Client: The site I have in mind centers on a phenylalanine in a helix of an ABC transporter ATP-binding protein from an unclassified Methanosarcina.

Target sequence: MIEVRNLSKSYGSTKAVNDISLSIGKGELFGLLGPNGSGKTTMIKMLTGQIKPTSGYLRVHGVDVLEDPIRVRELVGVVPEQETPPSFLTAEEYLYFVAKIQKMENYEKTCEKWFEFLDFRDQKNSLCKDLSRGTRQKLMFAQAFLHEPELAIIDEPLINLDPILPDRDFAFHKPL

Starting minibinder: SKKKRRAYLAARTIWIKKFFKKKGLRARVEVYDDDVEVRLYIYVYEDDDDDDDPDLFVVHINPRIIQ

Predicted complex (target, then binder):
């Protein structure tokens, strides 16, 4: 859950984020759209507690970002735009590898849920190098959600996410 | 704690190298940790003729999950 009230961020005379108010409920999908260079990075940095707003306030899952930015970072998963999985692993091997790095319990069932939910189960035994760009993005999405964050921030998504994850908060792209 | 996180990541580095060794590959791991995010840069080399063109990928880890 994200709550934003009159949020602004200025760098000198430039308002990178200008008086934005919104609320994102649990399980709601929220799309931030705008041209490149519109302060998308600035909004993501505020949502993850990396920078302070110039004015207004921002709460993530009830936590004020200004008061406890480290806790906000703990609640958020970010799906990176440009990373690719290793070419020598299958999609399933990669997700299991990531889960084992984090010592997750029951990761096999969690991964299977993601293969089914994102509709790429029939490609789980394909090498990552052989996956389409869209399937690779689905795989990176599943990896970001392995620890089931309460909020996911998606930087420049390549797929339509509207019907995929109704039970999670999402923010990607800053509005104009 | 930060000390506990560093020990955990060191143990995971060893595990990663063994994982790829079982597949006939060599892995080098660089750890980036700035207290806000942890990234593992994993360089994987094919086990043929000392080729220096590794397959690089990055794993992002939420520091809270490491606890």
């Amino acid at each position: 859950m994200i709550e934003v009230r009159n949020l602004s961020k200025s760098y000198g005379s430039t308002k990178a984020v200008n008086d934005i108010s919104l609320s994102i409920g649990k399980g709601e999908l929220f799309g931030l759209l705008g041209p490149n260079g519109s302060g998308k990075t600035t909004m993501i940095k505020m949502l993850t507690g990396q920078i302070k707003p110039t004015s207004g306030y921002l709460r993530v899952h009830g936590v004020d970002v200004l008061e406890d930015p480290i806790r906000v970072r703990e609640l958020v998963g970010v799906v990176p735009e440009q990373e690719t999985p290793p070419s020598f692993l299958t999609a399933e091997e990669y997700l299991y590898f990531v889960a084992k790095i984090q010592k997750m319990e029951n990761y096999e069932k969690t991964c299977e849920k993601w293969f089914e939910f994102l509709d790429f189960r029939d490609q789980k035994n394909s090498l990552c190098k052989d996956l389409s760009r869209g399937t690779r993005q689905k795989l990176m999405f599943a990896q970001a959600f392995l620890h089931e964050p309460e909020l996911a921030i998606i930087d420049e998504p390549l797929i339509n996410l509207d019907p995929i994850l109704p039970d999670r908060d999402f923010a990607f792209h800053k509005p104009l | 704690s930060k000390k506990k996180r560093r020990a955990y990541l060191a143990a995971r580095t060893i595990w990663i190298k063994k994982f790829f060794k079982k597949k006939g590959l060599r892995a080098r791991v660089e750890v980036y940790d700035d207290d806000v995010e942890v990234r593992l840069y994993i360089y994987v080399y094919e086990d043929d003729d000392d080729d220096d063109d590794p397959d690089l990928f990055v794993v992002h880890i939420n520091p809270r999950i490491i606890q």

Consultant: That is target F97, which the binder meets with its first helix and two strands. Every structure here is computed, and each verdict on binding comes from those models, not from measurement. The starting binder is our first reference.

Client: Binder W15 lies against target F97, K100 and I101, while binder D55 hydrogen-bonds to target S87 and touches F88. Estimate whether W15F+D55Y improves, impairs or maintains predicted binding.

Consultant: It likely impairs binding severely, and the model finds no reliable placement. A smaller ring may cover the target helix less well, or tyrosine may not fit beside S87.

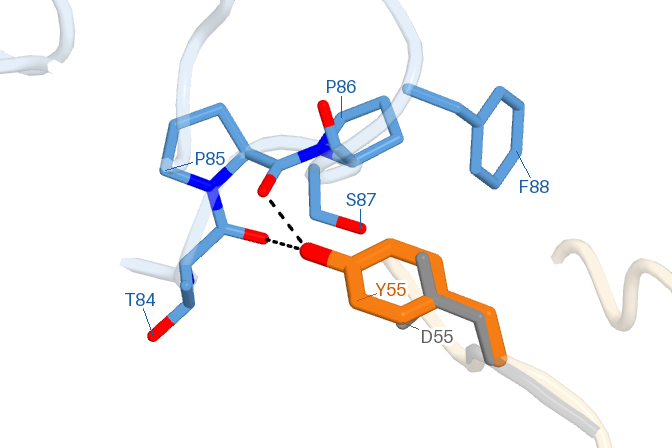
Binder D55Y near target S87 and F88, with old side chains gray, new ones orange and target residues blue. Only one of the repeated predictions is pictured each time, with dashes for its possible hydrogen bonds; the text counts only contacts that most of the models share.

Client: Binder E37 forms a salt bridge with target R73, D55 holds target S87, and L56 has no regular partner. Rate E37Y+D55E+L56E: helps, hurts or neutral?

Consultant: It is predicted to help, and becomes the reference. In a shifted pose, binder E55 keeps the hydrogen bonds to S87's side chain and backbone, Y37 grazes target V78, and E56 stays free. The longer carboxylate may sit better against the S87 loop, though no mutation is isolated.

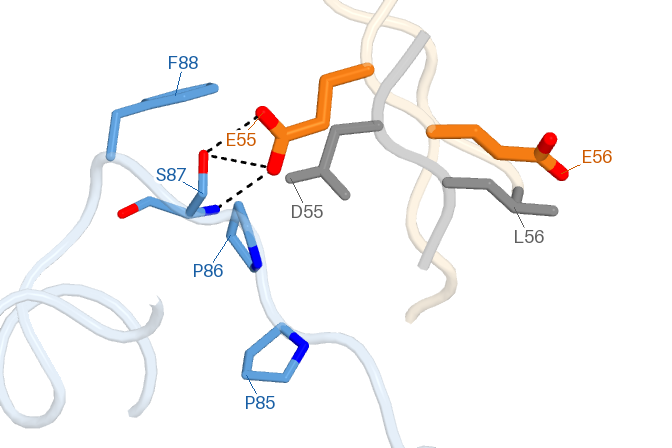
Binder D55E+L56E near target P86, S87 and F88.

Client: Binder L25 rests on target F88; binder K18 and V36 make no lasting contact. Is K18E+L25A+V36D predicted to bind weaker than the reference, or stronger?

Consultant: Weaker, most likely. The pose moves, and binder D36 meets target I70. A25 no longer reaches F88, and that lost hydrophobic cover may be the cost.

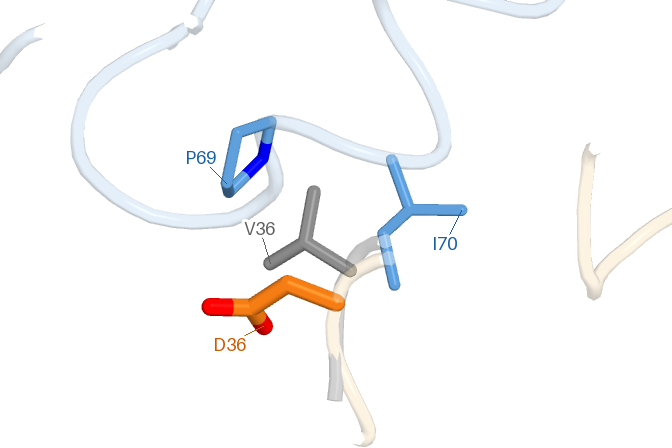
Binder V36D near target P69 and I70, with the old binder overlaid on the new pose.

Client: Binder K23 touches target L89 and pairs with E93, V58 brushes target Q82 and Y94, and H60 contacts target P80. Does K23F+V58R+H60D show enhanced predicted affinity?

Consultant: No, predicted affinity is greatly diminished, with no dependable pose. Phenylalanine cannot form the salt bridge, and the new charges on the binder's third strand may also suit this surface poorly.

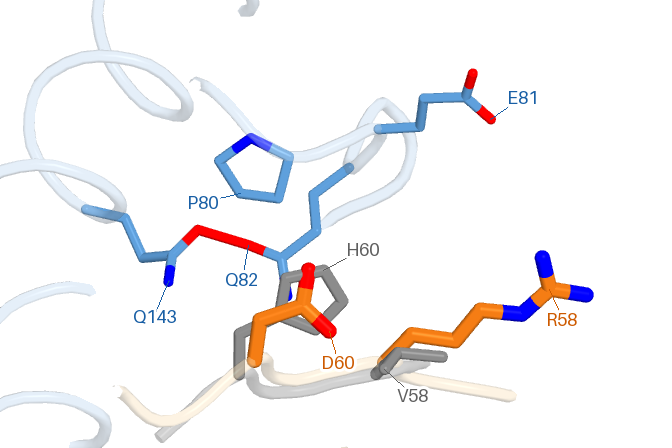
Binder H60D+V58R near target P80, E81 and Q82, overlaid on the earlier pose.

Client: Binder W15 and F19 flank target F97, with F19 also touching target L89. What is your estimate for W15E+F19K?

Consultant: It likely impairs modelled binding badly, and the docking becomes uncertain. Charged side chains probably make poor substitutes for aromatic rings here, since burying them against F97 means stripping away their water.

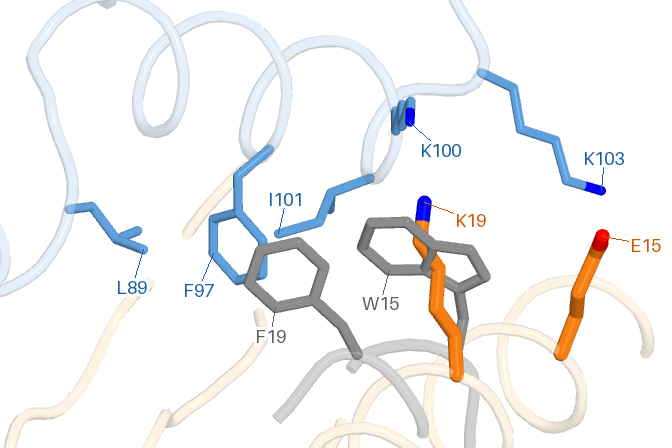
Binder F19K+W15E near target L89, F97 and K100, overlaid on the earlier pose.

Client: Binder F20 contacts target F88 and F97, L40 touches target I101, and E55 bonds to target S87. How do you rate F20L+L40F+E55M?

Consultant: It hurts greatly in the prediction, leaving no trustworthy complex. Methionine cannot reproduce the carboxylate's hydrogen bonds, and the other mutations reshape the hydrophobic face, so any of them could be responsible.

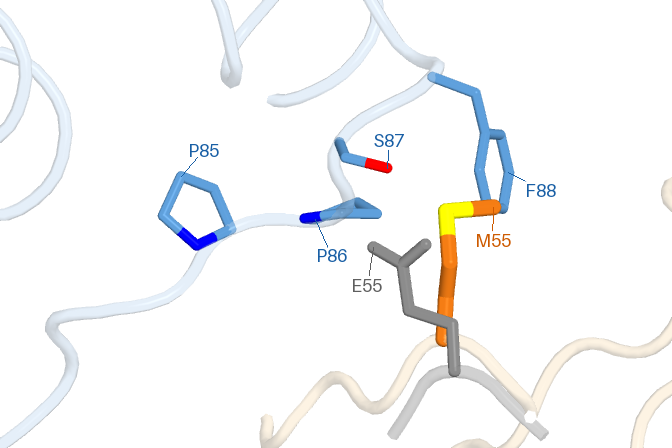
Binder E55M near target S87 and F88, overlaid on the earlier pose.

Client: Binder K23 pairs with target E93, V58 skims target Q82 and Y94, and I61 leans on target I101 and Q102. Is K23S+V58A+I61L expected to bind weaker or stronger?

Consultant: Much weaker, most likely; the model cannot settle on an arrangement. The salt bridge is again removed, and alanine and leucine favor strands less than the beta-branched residues they replace. Either could matter.

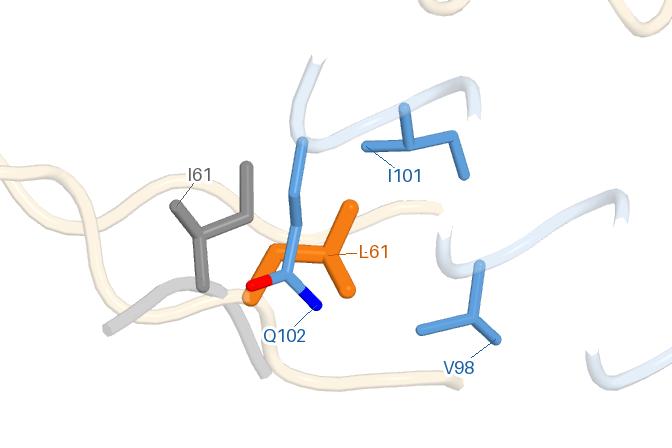
Binder I61L near target V98, I101 and Q102, overlaid on the earlier pose.

Client: Binder E55 bonds to target S87, F57 sits among target P86, Y94 and F97, and R64 touches target E74. Does E55L+F57M+R64N enhance computed affinity?

Consultant: No, it is expected to fall sharply, with no convincing pose. Losing the carboxylate at S87 together with a ring in that aromatic cluster plausibly loosens the third strand's hold.

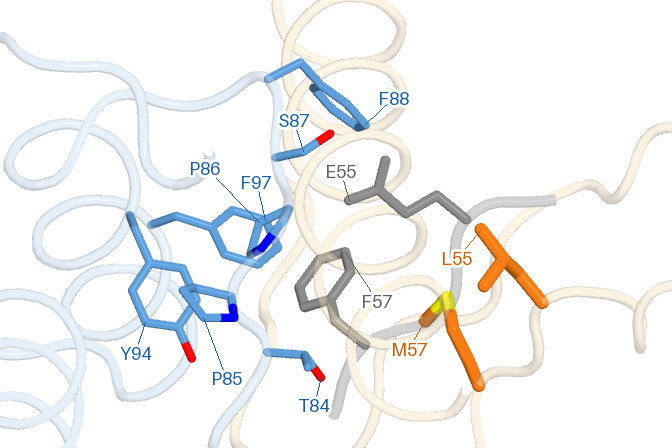
Binder F57M+E55L near target S87, Y94 and F97, overlaid on the earlier pose.

Client: Binder V36 and D53 are loop residues without consistent target contacts. Estimate the effect of V36D+D53N.

Consultant: It likely maintains predicted binding, so the reference stands. Binder D36 gains a backbone hydrogen bond to target R73 and N53 stays free, with no net benefit. This suggests V36D alone does not explain the setback with K18E+L25A+V36D.

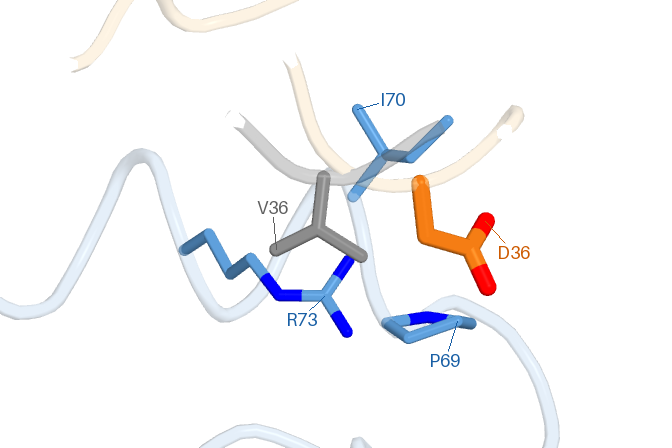
Binder V36D near target P69, I70 and R73.

Client: Binder R12 bonds to target K100's backbone and touches I101, but lies near the similarly charged K103. Binder P54 has no regular partner. Rate R12D+P54A.

Consultant: Neutral, by prediction, and neither mutation is kept. Binder D12 still touches I101 and forms a salt bridge with K103, while A54 stays free. The lost backbone bond may offset the better charge match.

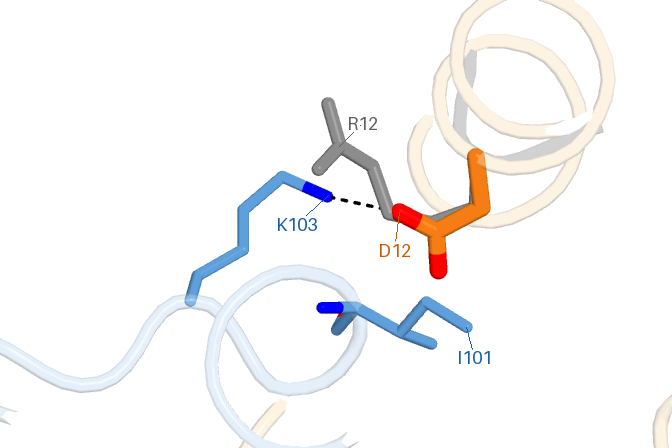
Binder R12D near target I101 and K103, with the old binder overlaid on the new pose.

Client: Binder Y37 grazes target V78, L40 contacts target I101, and V58 brushes target Q82 and Y94. Is Y37M+L40I+V58F predicted to bind weaker or stronger?

Consultant: Stronger, most likely, making it the new reference. Binder M37 and F58 both reach target P80, and F58 also lies against Q82 and makes a backbone hydrogen bond with it. Binder I40 only skims I101. Fuller coverage around P80 may explain the gain.

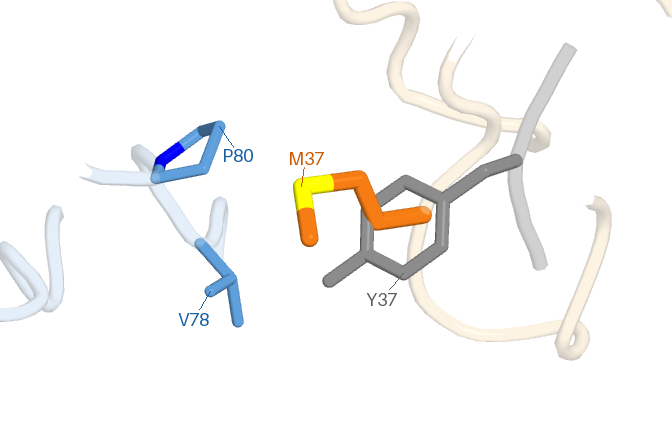
Binder Y37M near target V78 and P80.

Client: Binder W15 and I16 both contact target F97 and I101, and M37 touches target P80. Does W15F+I16S+M37Y show enhanced predicted affinity?

Consultant: No, modelled affinity drops steeply, and no placement is credible. Shrinking neighboring helix residues and making one polar probably leaves F97 and I101 poorly covered.

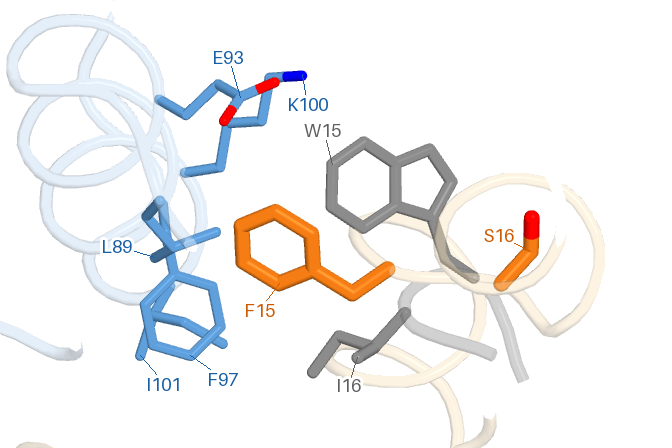
Binder W15F+I16S near target F97, K100 and I101.

Client: Binder M37 rests on target P80, and I65 on target H147. Estimate whether M37Y+I65K improves, impairs or maintains predicted binding.

Consultant: It likely impairs modelled binding heavily. The pose shifts: binder Y37 just reaches target V78, K65 grazes target Q102 and K103, and binder Y8 loses its backbone bonds to target I101 and K103. An earlier reference carries Y37, so suspicion falls more on placing a positive charge near K103.

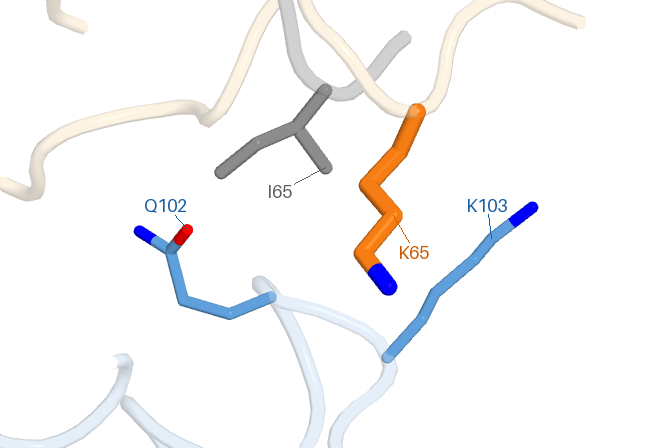
Binder I65K near target Q102 and K103, with the old binder overlaid on the new pose.

Client: Binder V36 now touches target T48, Q50 and V78. Binder H60 contacts target P80 and A144, with a backbone bond to Q102. Rate V36D+H60P.

Consultant: It is predicted to help, and takes over as the reference. Binder D36 meets target P69 and makes a backbone bond with R73, while P60 keeps the Q102 bond. Binder M37 moves to target Q50 and R73, Y8 adds a bond to target K100's backbone, and the P80 contacts go. Proline may stiffen the strand usefully, but V36D could also contribute in this new setting.

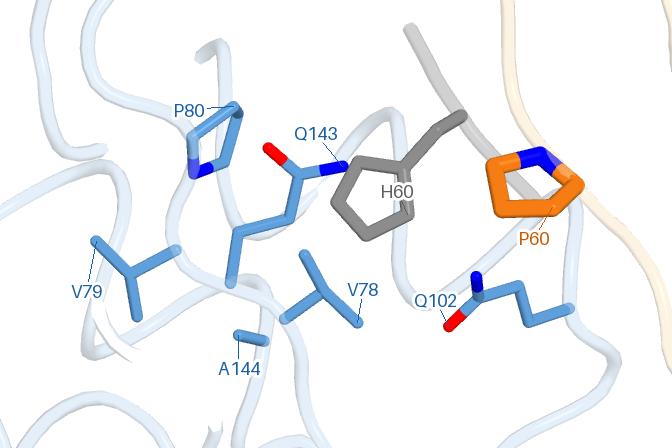
Binder H60P near target P80, Q102 and A144.

Client: Binder W15 now contacts target F97 and K100, and I65 lies against target K103. Is W15F+I65K expected to bind weaker or stronger?

Consultant: Much weaker, most likely. Binder F15 touches F97, K100 and I101, but K65 has no lasting partner, and binder Y8 loses its backbone bonds to K100 and K103. Repulsion from K103 is plausible, yet every design with W15F also fares badly, and neither mutation appears alone.

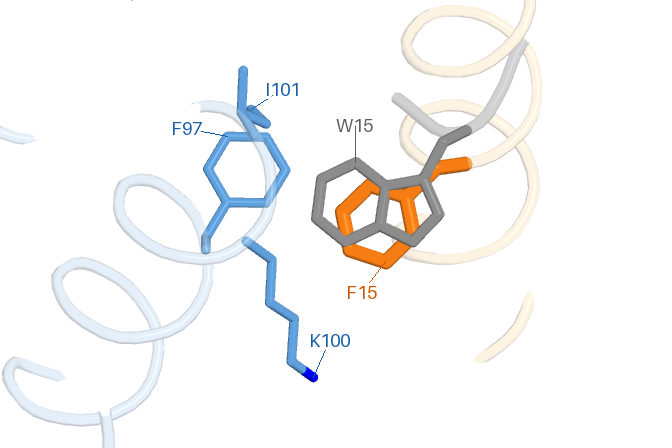
Binder W15F near target F97, K100 and I101.

Client: Which design is best overall?

Consultant: The current reference, which carries V36D+E37M+L40I+D55E+L56E+V58F+H60P relative to the start. Its predicted binding is far better, and its interface is modelled with confidence.

Final sequence: SKKKRRAYLAARTIWIKKFFKKKGLRARVEVYDDDDMVRIYIYVYEDDDDDDDPEEFFVPINPRIIQ

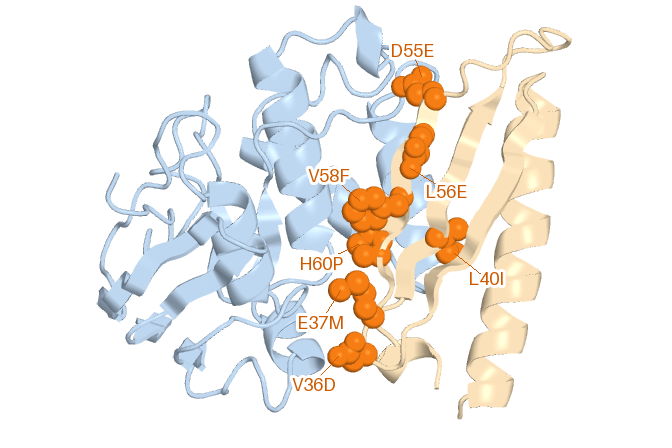
The final complex, with the target pale blue, the binder pale orange and side chains that differ from the start as orange spheres.

Client: So what does this target want from a binder?

Consultant: The predictions favor a hydrophobic, largely aromatic surface around target F97, supplied by binder W15, I16, F19, F20, I42 and F57. Binder F20 and L25 cover target F88, while V59 and I61 cover target I101.

Around that core, they favor a carboxylate at binder 55 for target S87, lysine at 23 for target E93, and tyrosine at 8 for the backbone of target K100, I101 and K103. The best design also has methionine at 37, phenylalanine at 58, proline at 60 and isoleucine at 65.

They disfavor shrinking or charging the residues around F97, putting hydrophobic or aromatic side chains at binder 55, removing binder K23, and placing lysine at binder 65. Because the mutations come in groups, each single-position preference remains an inference.